Side-chain substitutions in a minibinder against a Mammaliicoccus XRE family transcriptional regulator

A binder for this site on the XRE family transcriptional regulator from Mammaliicoccus must cover nonpolar side chains that lie among charged residues and exposed loop backbone. Burying the nonpolar groups is generally favorable, whereas stripping water from their polar neighbors carries a cost. All structures and effects on binding described here are computed, not measured, and may be mistaken.

Target sequence: MNHTGYRIKQRREELGFSTYKLAKLINVNQSTISRYETGQTTKLTPQIVEKLSIALSTTPAYIMGWVNVPEAYEDEEDSRLINESIQLLRVLSKEKKQQAYKYINELSNNN

Starting binder sequence: MFEKVAEVAQEAVALLEEAKKLKGLSEEEKEELREQMEAIAEKHGQETANIFQENSGKMSKKEMRELEREAFKEYGMFQKVYNEFMEVVAKN

The predicted pose of the binder on its target:
Amino acid sequence: MNHTGYRIKQRREELGFSTYKLAKLINVNQSTISRYETGQTTKLTPQIVEKLSIALSTTPAYIMGWVNVPEAYEDEEDSRLINESIQLLRVLSKEKKQQAYKYINELSNNN
Amino acid sequence: MFEKVAEVAQEAVALLEEAKKLKGLSEEEKEELREQMEAIAEKHGQETANIFQENSGKMSKKEMRELEREAFKEYGMFQKVYNEFMEVVAKN
């Protein structure tokens, strides 16, 4: 039987994270992580599942048990953009790297 | 595509409405109701997984992300019914 709590625990352990580290990453109490991992589904909202997927480097669908592979959906164009962005960052001054990071952080918060 | 998932969600709505009409439940009767809702939840999750299995390898990664967003919308609506049900039964 595939349970979301089991997938959360298994993925956390694969990454070498303690329940304490995962709790800090998604800004909840450590006891809350323990409840998620033991199958407490009444508090596993879509918003929490999304935070867990980001923290565990996986997808919401994997966490929910809808797919069996943890890898994010990426295509060739996304991969190319990521690689090119890295190369652009490499040639920036330290000051401009810091500015770029701030802007990227703002974009990521807006989804 | 999500018609079967929505049908299962309606089963949960029906069970919630029945639970709202009941009073004086024993602990055994409360557990029976919880087991019925858990069975519906398992079915809801399985029907959602079936959609992903049927479309695996047949969609672009962009289409799979859209499928995931639609699945989460259905899950969110189901989760609200599930949580209300558990609260209604617990307070009985």

Each mutant is made from and compared with the parent sequence, meaning the best design up to that point. Mutations are carried forward only where stated.

1. Phe52Asp replaces a helix 2 ring that rests against target Ala61, Trp66 and Val67. Predicted affinity is far lower. The mutant cannot be placed reliably on the target, probably because a short, charged side chain is a poor cover for this nonpolar patch.

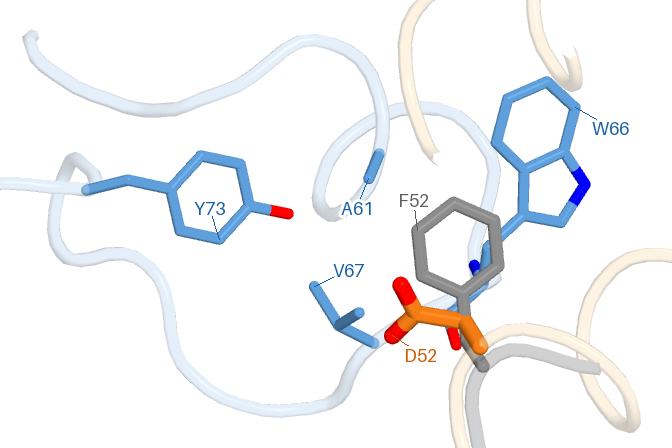
Phe52Asp overlaid on the parent's pose, with the old side chain gray, the new one orange, and target Ala61, Trp66, Val67 and Tyr73 blue. Each close-up shows one of several predicted models, with close polar atoms joined by dashes; some don't hold up in repeat predictions, and the text doesn't count them.

2. Ala71Gly/Tyr75Phe alters helix 3, where Ala71 touches target Trp66, and Tyr75 contacts target Pro46, Met64 and Trp66 while hydrogen-bonding to the target's Leu44 backbone. The pair is predicted to be tolerated. Gly71 only grazes the tryptophan, and Phe75 meets target Met1 and Met64, suggesting that the hydrogen bond is dispensable when a ring remains.

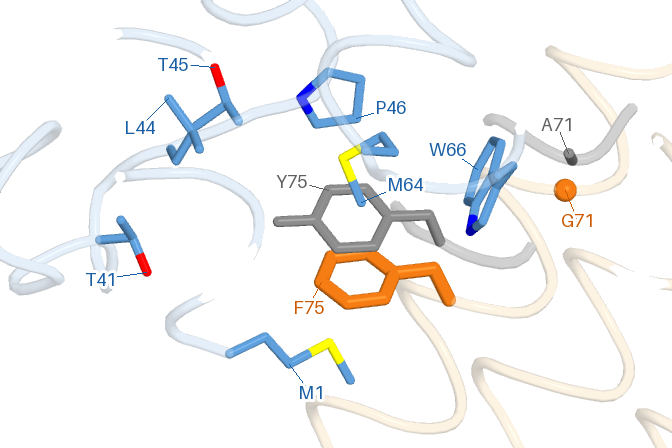
Ala71Gly/Tyr75Phe with target Met1, Leu44, Pro46, Met64 and Trp66.

3. Phe52Tyr/Lys61Met changes the ring beside target Ala61, Trp66 and Val67, along with a helix 3 lysine that brushes target Tyr73 and Glu74. Predicted affinity is essentially unchanged. Tyr52 keeps the ring's partners, Met61 makes no lasting contact, and binder Glu68 loses its packing against target Ala61. Either aromatic residue appears to serve at position 52.

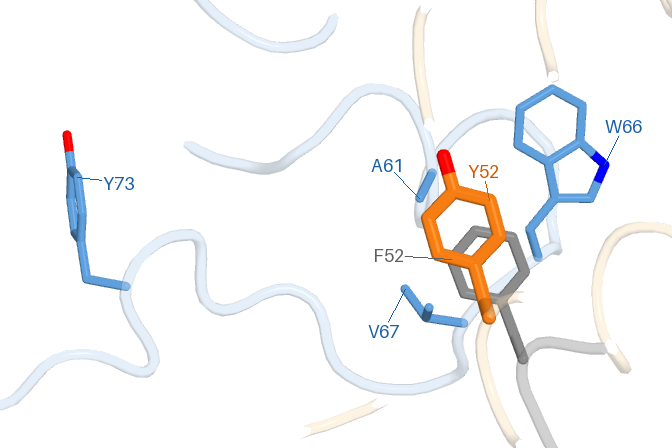
Phe52Tyr with target Ala61, Trp66, Val67 and Tyr73.

4. Lys61Arg/Ala71Val enlarges both the lysine near target Tyr73 and Glu74 and the alanine against target Trp66. The combination is expected to reduce affinity. Arg61 reaches target Glu74 and Val71 still touches the tryptophan, so the contacts do not explain the decline. Branched valine may suit this helical position poorly, but its effect is not isolated.

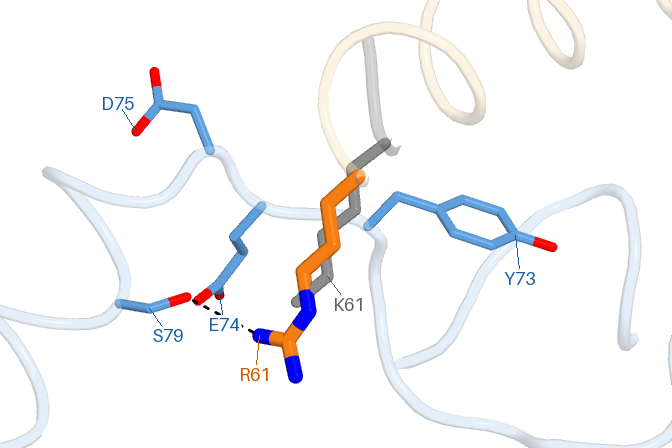
Lys61Arg with target Tyr73, Glu74, Asp75 and Ser79.

5. Lys61His changes only the lysine that skims target Tyr73 and Glu74. Little change in affinity is expected. His61 lies against target Tyr73, a contact that seems to add little.

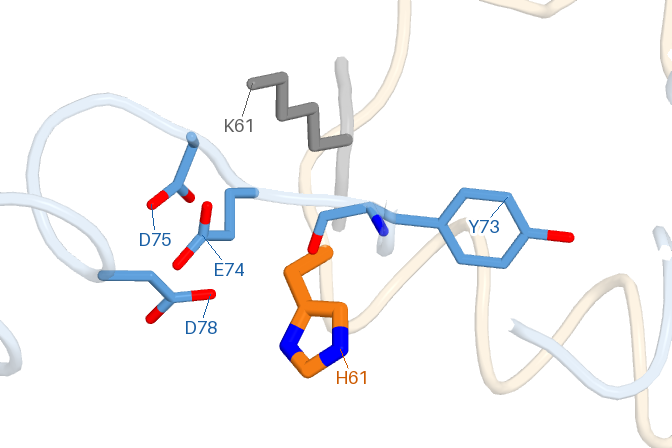
Lys61His with target Tyr73, Glu74, Asp75 and Asp78.

6. Tyr75Phe, now alone, removes the hydroxyl that bonds to the backbone of target Leu44. The mutation is predicted to be tolerated. Phe75 keeps target Met64 and Trp66 and trades target Pro46 for Met1, which binder Tyr82 also reaches. Nonpolar contact plausibly makes up for the missing bond.

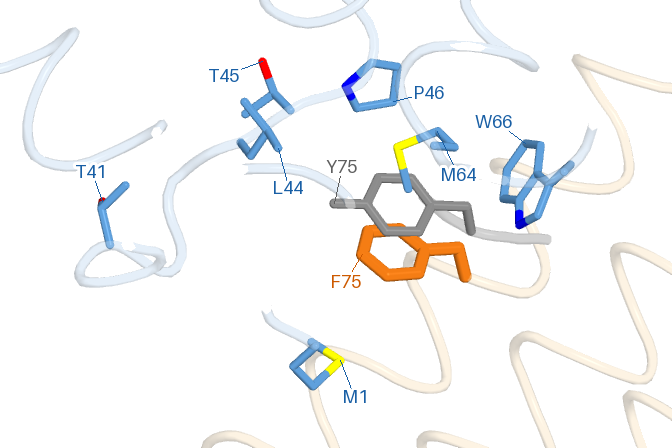
Tyr75Phe with target Met1, Leu44, Pro46, Met64 and Trp66.

7. Ser56Leu replaces a loop serine that has no persistent partner on the target. Predicted affinity is higher, and this mutant becomes the parent sequence. Leu56 makes only glancing contact with target Val69 and Tyr73. It may shelter the edge of the interface, although such light contact does not fully explain the gain.

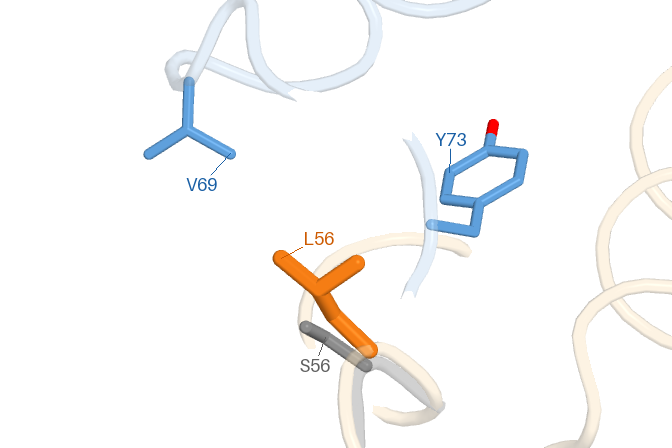
Ser56Leu with target Val69 and Tyr73, the previous binder overlaid on the new pose.

8. Phe72Leu exchanges a helix 3 ring surrounded by target Pro46, Val49, Pro60, Met64 and Trp66. The mutation is predicted to be advantageous and is carried forward. Leu72 gives up target Met64, adds target Glu50 and keeps the other partners. Binder Tyr75 recovers its starting contacts with target Leu44 and Pro46, and binder Gln79 gains a hydrogen bond to the target's Thr42 backbone. A smaller hydrophobic side chain may let the helix seat better.

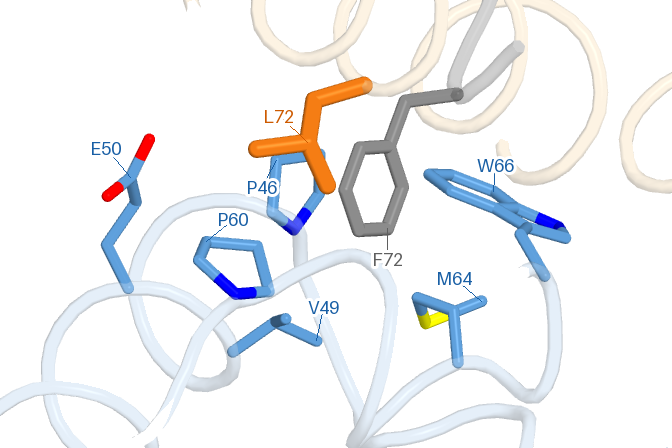
Phe72Leu with target Pro46, Val49, Glu50, Pro60, Met64 and Trp66.

9. Tyr75Gln puts a flexible amide in place of the tyrosine that engages target Leu44, Pro46, Met64 and Trp66. Predicted affinity is lower. Gln75 retains only target Met64 and Trp66. Despite added contacts at binder Leu56 and Leu72, binder Gln79 loses its bonds to target Thr42 and Leu44, and binder Tyr82 leaves that threonine. Given the result with phenylalanine, the ring probably matters more than the hydroxyl.

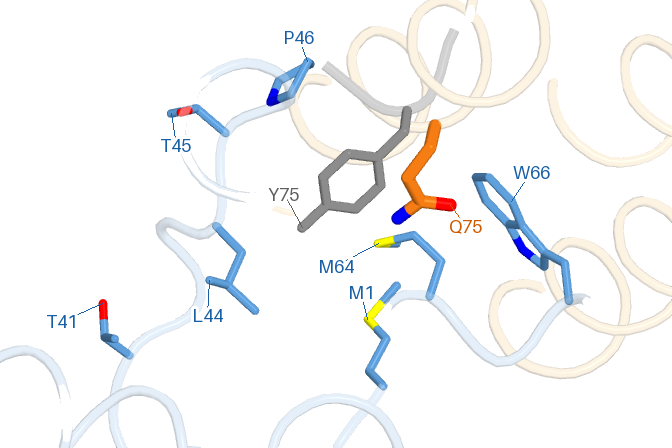
Tyr75Gln with target Leu44, Pro46, Met64 and Trp66.

10. Leu72His introduces a polar ring where leucine contacts target Pro46, Val49, Glu50, Pro60 and Trp66. It is predicted to be severely damaging. His72 shifts from target Pro60 and Trp66 toward Thr45 and Met64, and bonds to the target's Leu44 backbone, while binder Tyr75 loses its own bond there. The new hydrogen bond apparently cannot repay the loss of nonpolar cover.

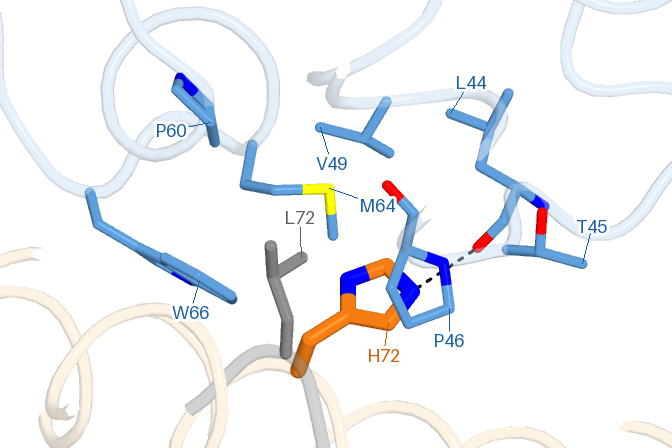
Leu72His with target Leu44, Thr45, Pro46, Val49, Pro60, Met64 and Trp66.

11. Met64Phe modifies the binder's helix 3 methionine, which touches target Tyr73. Predicted affinity stays about level. Phe64 extends to target Ala61 and Val67 as well, but binder Arg65 and Glu68 lose hold of the tyrosine, so gains and losses may cancel.

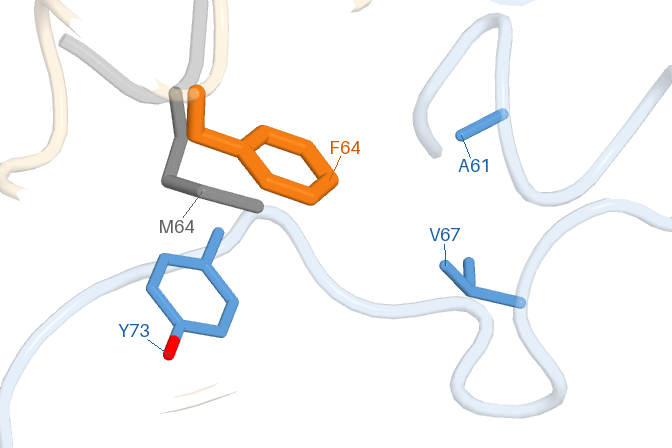
Met64Phe with target Ala61, Val67 and Tyr73.

12. Arg65Glu/Gln79Leu reverses a helix 3 charge beside target Tyr73 and replaces a glutamine, farther along that helix, bonded to the backbone of target Thr41, Thr42 and Leu44. The pair is expected to enhance affinity, and both mutations enter the parent sequence. Glu65 stays against the tyrosine, while Leu79 lies on target Lys43 and Thr45. That lysine also gains a salt bridge with binder Glu38 and contact with binder Tyr82, which leaves target Thr42; binder Leu72 loses target Val49. Closer engagement of the lysine may explain the gain, though neither mutation can be credited alone.

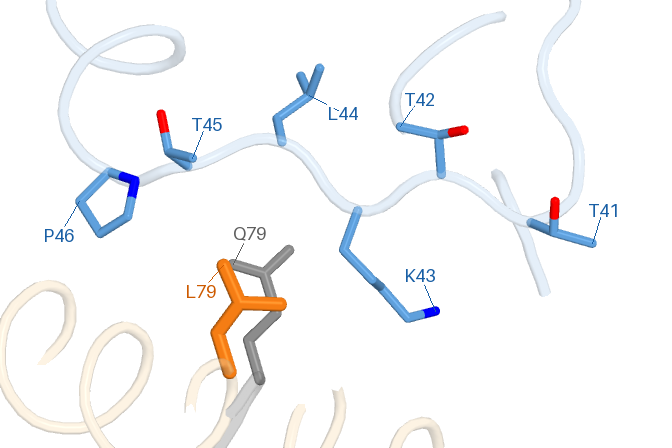
Gln79Leu with target residues Thr41 through Pro46.

13. Leu72Arg places a long cationic side chain where leucine now meets target Glu50, Pro60 and Trp66. This is expected to reduce affinity sharply. No dependable bound arrangement emerges. Burying a charge in these mostly nonpolar surroundings is probably too costly, even with a glutamate nearby.

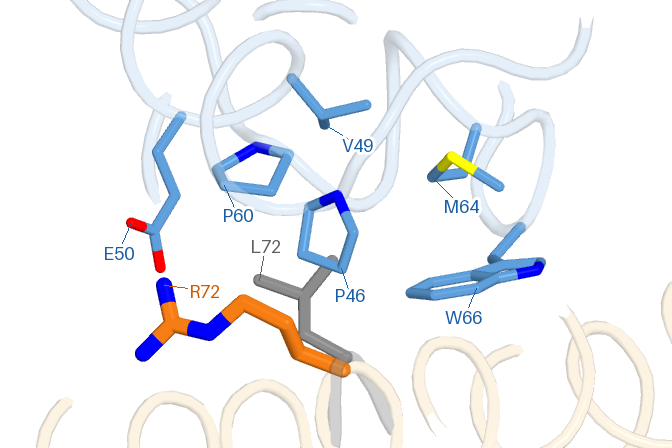
Leu72Arg overlaid on the parent's pose, with target Pro46, Val49, Glu50, Pro60, Met64 and Trp66.

14. Lys80Glu reverses the charge of a helix 3 residue without sustained target contact. The change is predicted to be tolerated. Binder Tyr75 adds packing against target Leu44, but Glu80 itself remains unengaged, which likely explains why its charge matters little.

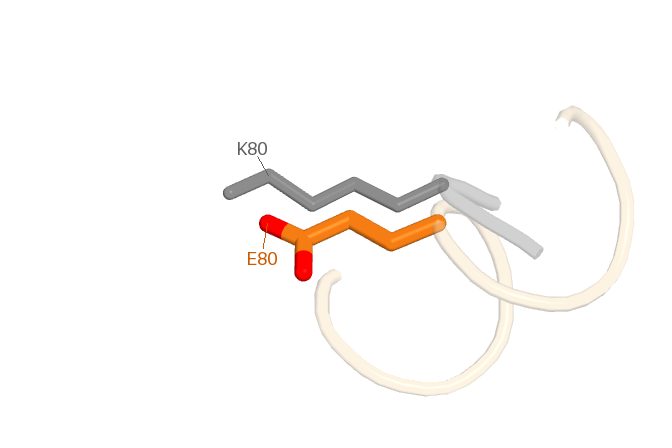
Lys80Glu, with no target residue near enough to draw.

15. Ala49Leu/Glu68Met enlarges a helix 2 alanine against target Trp66 and replaces a helix 3 glutamate that contacts target Pro60, Ala61 and Tyr73, hydrogen-bonding to the Ala61 backbone and to Tyr73. Predicted affinity is much lower. Leu49 still touches the tryptophan, but Met68 keeps only nonpolar contact with target Ala61. Binder Lys61 and Glu65 lose target Tyr73, and the salt bridge to target Lys43 disappears. Lost hydrogen bonds, crowding at position 49, or both could be responsible.

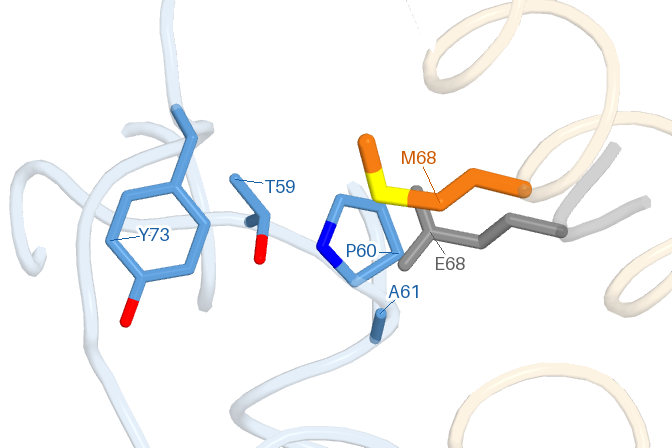
Glu68Met with target Thr59, Pro60, Ala61 and Tyr73.

16. Thr48Met/Leu79Ser lengthens a helix 2 residue touching target Trp66 and shortens the one lying on target Lys43 and Thr45. Together the mutations are predicted to be damaging. Met48 keeps the tryptophan contact, whereas Ser79 has no stable partner, and binder Glu38 and Tyr82 both release target Lys43. Loss of the leucine is a plausible cause, although a contribution from Met48 cannot be excluded.

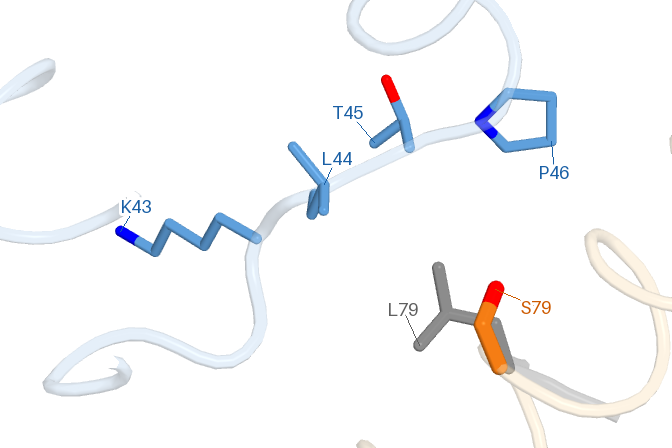
Leu79Ser with target Lys43, Leu44, Thr45 and Pro46.

The best design overall is mutant 12, which carries Ser56Leu/Arg65Glu/Phe72Leu/Gln79Leu. Its predicted affinity is far higher than that of the starting binder, and its interface is modelled with confidence.

Final binder sequence: MFEKVAEVAQEAVALLEEAKKLKGLSEEEKEELREQMEAIAEKHGQETANIFQENLGKMSKKEMEELEREALKEYGMFLKVYNEFMEVVAKN

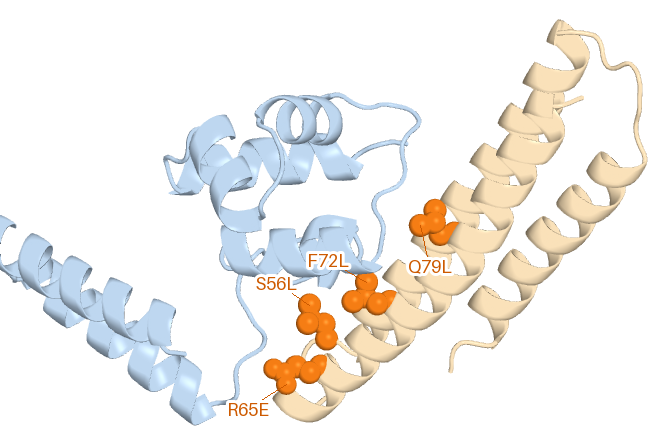
The final complex, with the target pale blue, the binder pale orange, and side chains that differ from the start as orange spheres.

The predictions favor a largely nonpolar enclosure around target Trp66, with aromatic rings at binder positions 52 and 75, leucine in preference to phenylalanine at 72, and small residues retained at 48, 49 and 71. On one flank, they favor leucine at 56 and a glutamate at 68 that hydrogen-bonds to target Ala61 and Tyr73, with binder Glu65 alongside. On the other, binder Leu79, Tyr82 and Glu38 gather around target Lys43. The preferences at 48, 49, 65, 68, 71 and 79 rest on paired mutations and are less certain, while binder positions 61, 64 and 80 allow some variation. The changes to avoid, according to the predictions, are aspartate at 52, polar or charged residues at 72, loss of the ring at 75, and added bulk beside target Trp66 combined with removal of binder Glu68 or Leu79.